Researcher: The target is a peptidase from Sphingomonadales: MTIAIDWPLDANRIRRGMLNHTFGMVRRNSDGSRRPHQGWDFEAKPGTPCYAVADGQVVAVRNAGAYGLQVVIRFLFDFDDDGDADPLFAFYAHLSRADVKTGDHVERGQKIGETGNSGNARGMRGADQHLHFELRTVPIAGRGLGNRYSPMAIFRHCPLDAPAERLAA

The starting design is an 86-residue minibinder: MLKVKIEKKSEKLLKIELSENKIKAYLSLEFKNEEILEAFKSDLKYYLNEQDKEKITIKKVLKFLFNRDFPEYGGFEKFKIKFEKQ

How does it sit?

Modeller: Its second helix, fourth strand and the loop between them face a target surface made mostly of loops. On the helix, Lys59 and Lys63 meet target aspartates, while Phe66 rests against target Tyr149, Met152 and Ala153. The strand makes backbone hydrogen bonds with target Arg156 and Cys158. All structures and outcomes here are computed, not measured, and real binding may differ.

Researcher: What does p.Lys59Asn do on the binder's helix?

Modeller: Computed binding goes down. The lysine forms salt bridges with target Asp80, Asp82 and Asp86 and hydrogen-bonds to the Asp84 backbone. The mutant cannot be placed reliably, but short, neutral asparagine probably serves this acidic loop poorly. The starting design remains the running best.

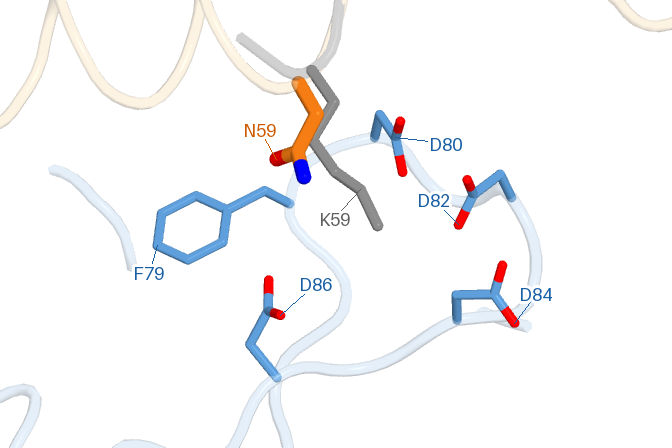
The p.Lys59Asn swap near target Asp80, Asp82, Asp84 and Asp86, with the old side chain gray, the new orange and target residues blue. Throughout, dashed lines are the polar contacts of just the one model drawn; the text follows the consensus of the predictions, so the two can differ.

Researcher: What about p.Glu72Gln and p.Tyr73Gly in the loop, with p.Phe79Ile on the strand?

Modeller: This mutant ranks far better and becomes the running best. Binder residue 72 trades contact with target Met25 and Arg34 for light touches around Phe23. Gly73 grazes target Val26, whereas tyrosine had no stable partner. Ile79 keeps the contacts with target Met152 and Arg156. Elsewhere, binder Phe66 gains target Phe79, and Lys59 loses target Asp86. Less bulk may help the binder settle, but no single swap can be credited.

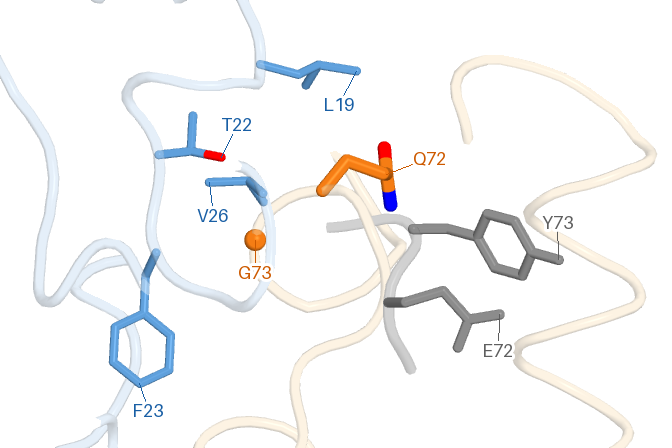
The p.Glu72Gln and p.Tyr73Gly swaps by target Leu19, Thr22, Phe23 and Val26, with the old binder overlaid on the new pose.

Researcher: And p.Ile58Val, p.Lys63Gln and p.Phe66Lys, all on the helix?

Modeller: The predicted effect is strongly negative, and the pose becomes uncertain. Binder Ile58 only brushes target Asp80, but Lys63 pairs with target Asp86, and Phe66 fills a largely hydrophobic patch. Removing the first charge and putting another in that patch could both hurt.

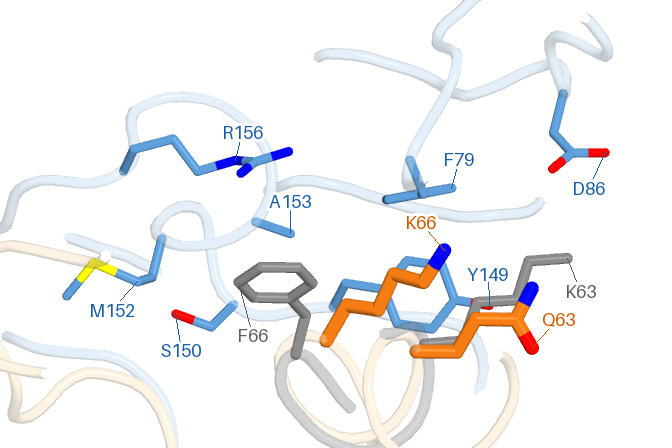
The p.Phe66Lys and p.Lys63Gln swaps near target Phe79, Asp86, Tyr149 and Met152.

Researcher: How does p.Glu77Leu fare on the strand?

Modeller: It is predicted to bind more tightly and is carried forward. Like glutamate, leucine hydrogen-bonds through its backbone to target Cys158 and touches Leu160, but it also nestles against Cys158. A nonpolar side chain seems to suit these nonpolar neighbours.

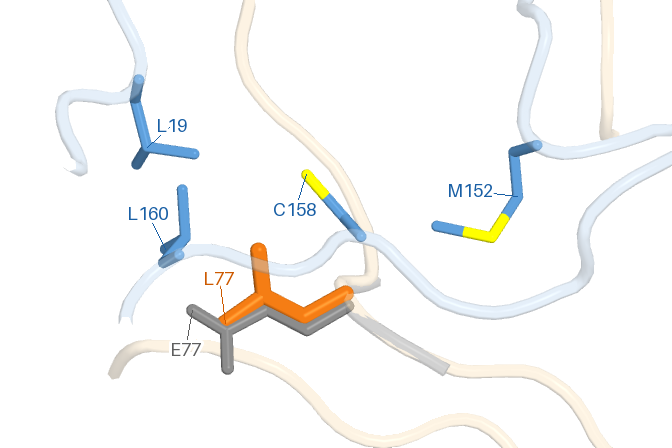
The p.Glu77Leu swap beside target Cys158 and Leu160.

Researcher: What happens with p.Lys59His, p.Phe66Leu and p.Leu77Gln?

Modeller: The mutant ranks far worse, and the pose shifts. Binder His59, probably uncharged, hydrogen-bonds to target Asp80 but makes no salt bridges. Leu66 touches target Ala153 and Arg156, giving up Phe79, Tyr149, Met152 and the Ser150 backbone bond. Gln77 loses the close fit against target Cys158. Any of these could contribute.

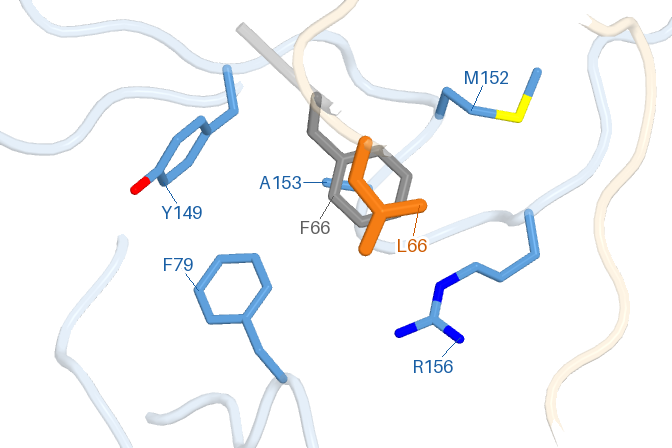
The p.Phe66Leu swap among target Phe79, Tyr149, Met152, Ala153 and Arg156.

Researcher: And p.Asp69Val in the loop, with p.Ile79Trp and p.Phe83His on the strand?

Modeller: Computed binding goes down sharply. Yet binder Val69 sits closer to target Leu145, Trp79 adds target Ala153 and a hydrogen bond to the Met152 backbone, and His83 bonds to the target's Asp80 backbone. Binder Leu62 and residue 83 do stop leaning on that aspartate. The contacts don't explain so large a drop, though tryptophan may be too bulky.

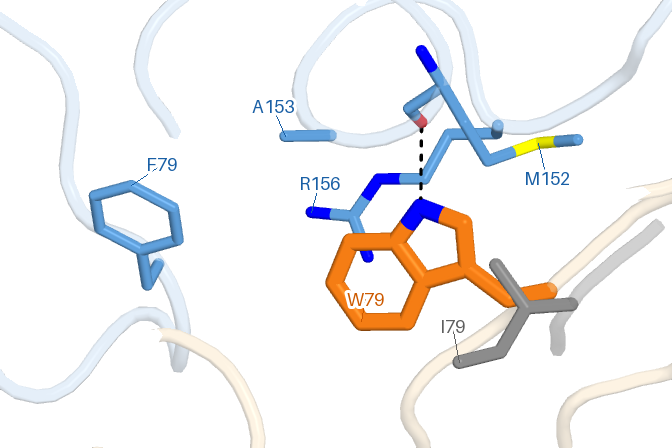
The p.Ile79Trp swap near target Phe79, Met152, Ala153 and Arg156.

Researcher: What does p.Lys78Asn do on the strand?

Modeller: The ranking is essentially unchanged, so Lys78 stays. The lysine skims target Met152, Arg156 and His157, while asparagine hydrogen-bonds to His157. That bond may merely replace one with water.

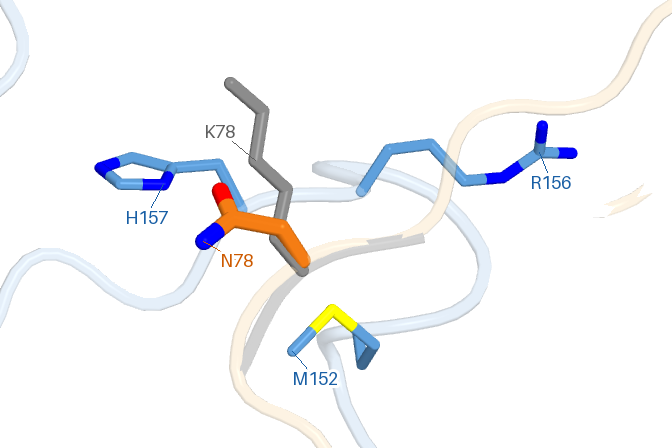
The p.Lys78Asn swap beside target Met152, Arg156 and His157.

Researcher: How about p.Phe66Leu, p.Leu77Ile and p.Ile81Phe?

Modeller: This mutant is far inferior by the score. Binder Leu66 loses target Tyr149, and Ile77 keeps its backbone bond to target Cys158 without the snug fit. On the strand, Phe81 meets target Arg156 as isoleucine did, while Phe83 loses target Asp81. All three swaps stay hydrophobic, suggesting that shape matters too.

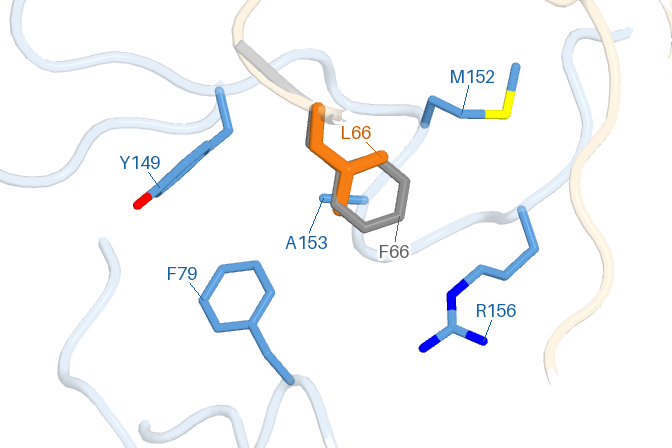
The p.Phe66Leu swap with target Phe79, Tyr149, Met152 and Ala153.

Researcher: And p.Leu77Gln alone?

Modeller: It is predicted to bind more weakly. Glutamine keeps the backbone bond and target Leu160 but no longer lies against Cys158. That resembles the original glutamate, so removing the charge is apparently not enough.

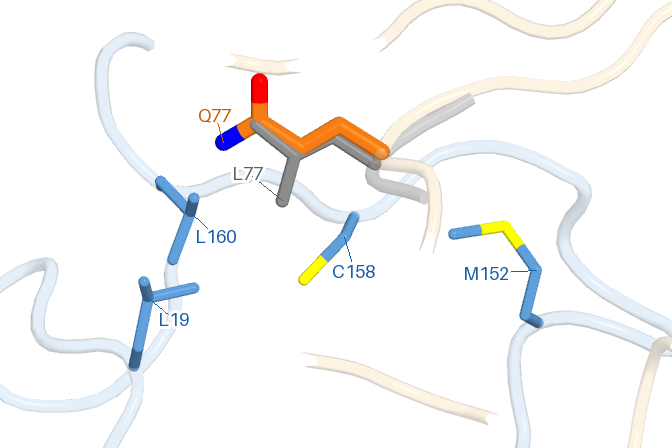
The p.Leu77Gln swap beside target Cys158 and Leu160.

Researcher: What about p.Leu77Lys?

Modeller: The predicted effect is negative. Only the backbone bond survives, with the side chain settling against neither target Cys158 nor Leu160. Lysine's charged tip probably prefers water. Leu77 stays.

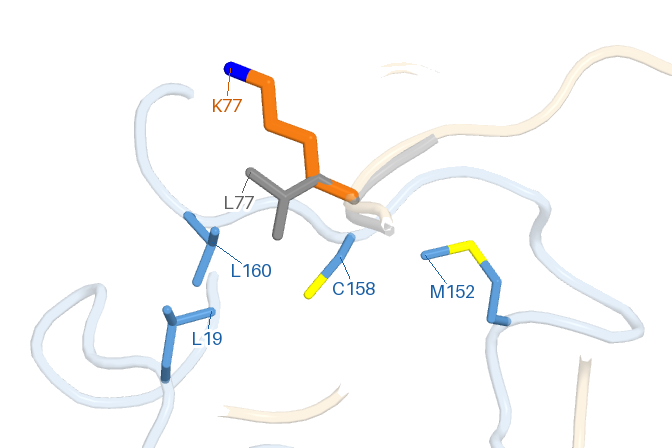
The p.Leu77Lys swap beside target Cys158 and Leu160.

Researcher: What comes of p.Asp69Val and p.Phe70Gly in the loop, with p.Lys78Glu?

Modeller: Computed binding goes up, making this the running best. Binder Asp69 and Phe70 hardly reached the target. Now Val69 lies against target Phe23 and Leu145, and both it and Gly70 make backbone hydrogen bonds with Met25. Glu78 bonds to target His157. The earlier Val69 mutant lacked the Met25 bonds, so flexible glycine may let the loop approach, though the swaps aren't separated.

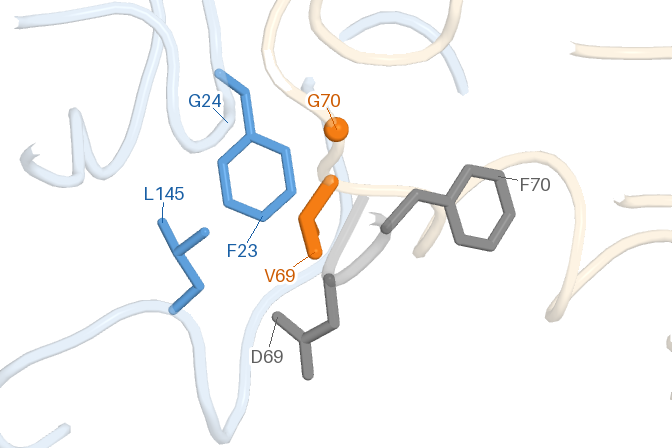
The p.Asp69Val and p.Phe70Gly swaps near target Phe23, Gly24 and Leu145.

Researcher: And p.Leu62Phe on the helix, with p.Lys32Asn and p.Phe76Met in loops?

Modeller: The mutant ranks worse. Binder Phe62 adds target Phe79 to its Asp80 contact, Asn32 closes on target Leu19, and Met76 keeps target Met152. Lys59 exchanges target Asp84 for Asp78 and Asp86 as salt-bridge partners. These contacts offer no clear cause.

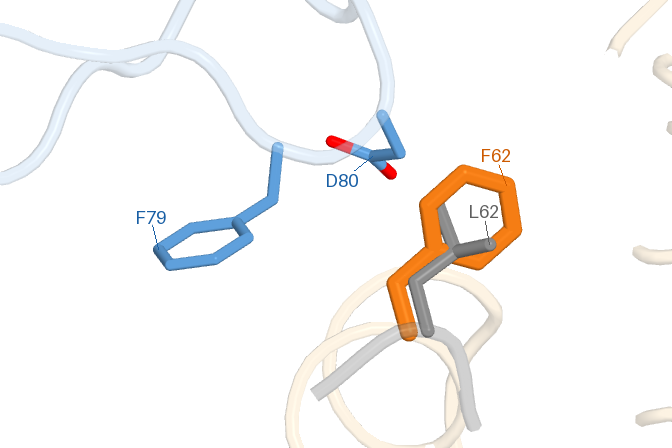
The p.Leu62Phe swap beside target Phe79 and Asp80.

Researcher: What do p.Lys63Met, p.Phe66Trp and p.Asn67Phe do on the helix?

Modeller: Predicted binding is much weaker. Binder Met63 cannot form the salt bridge with target Asp86 and only grazes Tyr149. Trp66 trades target Met152 for Arg156, while Phe67 meets target Tyr149 as asparagine did. Lys59 also loses its bond to the target's Asp84 backbone, and Val69 leaves target Leu145. Lost charge and added bulk may together unsettle the helix.

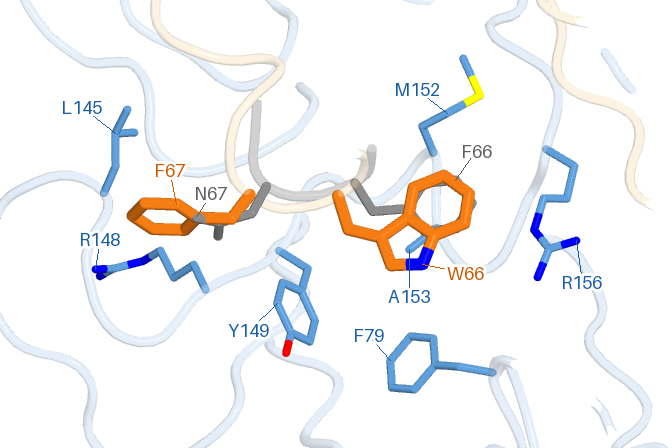
The p.Phe66Trp and p.Asn67Phe swaps near target Phe79, Tyr149, Met152 and Arg156.

Researcher: And p.Lys63Ser, p.Phe66Trp and p.Asn67Trp?

Modeller: The predicted effect is heavily negative. All three positions previously met target Tyr149, and none now holds a lasting contact. Binder Leu62 leaves target Asp80, and Lys59 again loses its Asp84 backbone bond. Serine is presumably too short, and the tryptophans too large.

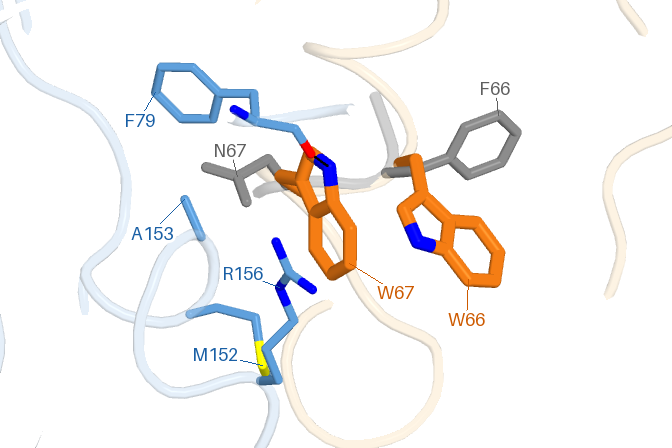
The p.Phe66Trp and p.Asn67Trp swaps near target Phe79, Met152, Ala153 and Arg156, with the old binder overlaid on the new pose.

Researcher: What about p.Gly73Phe in the loop?

Modeller: It is inferior by the score. Glycine lightly touches target Phe23, Gly24 and Val26, whereas phenylalanine, like the original tyrosine, finds no stable partner. The loop may need glycine's small size or flexibility here.

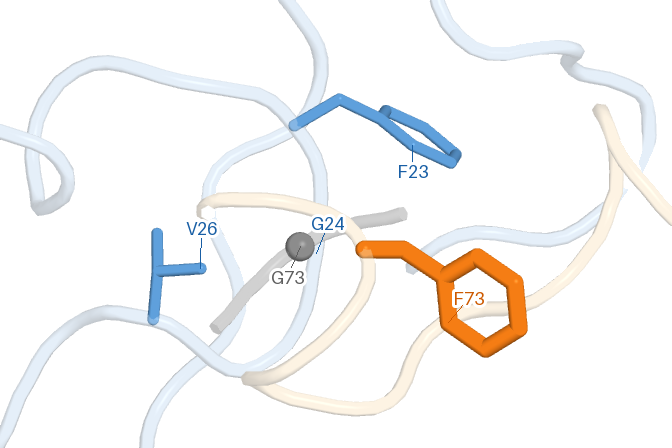
The p.Gly73Phe swap near target Phe23, Gly24 and Val26.

Researcher: Which design is best overall?

Modeller: The one carrying p.Asp69Val, p.Phe70Gly, p.Glu72Gln, p.Tyr73Gly, p.Glu77Leu, p.Lys78Glu and p.Phe79Ile. It ranks far better than the start, and its interface is predicted with confidence.

Its sequence is: MLKVKIEKKSEKLLKIELSENKIKAYLSLEFKNEEILEAFKSDLKYYLNEQDKEKITIKKVLKFLFNRVGPQGGGFLEIKIKFEKQ

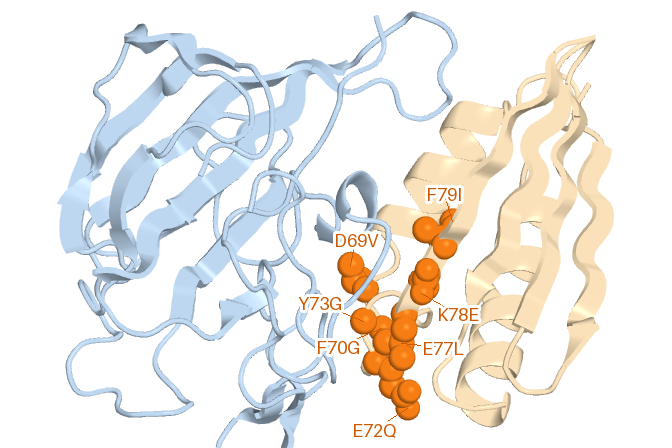
The final complex, with the target pale blue, the binder pale orange and side chains that differ from the start as orange spheres.

Researcher: What does this target want from a binder?

Modeller: On the binder's helix, the predictions favor lysines at 59 and 63 facing the target's acidic loop, and phenylalanine at 66 against target Phe79, Tyr149, Met152 and Ala153. On the strand, they favor backbone bonds to target Arg156 and Cys158, with leucine at 77 against Cys158 and Leu160 and isoleucine at 79 against Met152. In the binder's loop, they favor valine at 69 and glycines at 70 and 73, lying close to the target from Phe23 to Val26.

The evidence is most direct for binder positions 59, 73 and 77, since the other preferences rest on combined swaps. The predictions argue against neutralizing the helix lysines, replacing Phe66, crowding the interface with tryptophan, or putting a polar side chain at 77 or an aromatic ring at 73.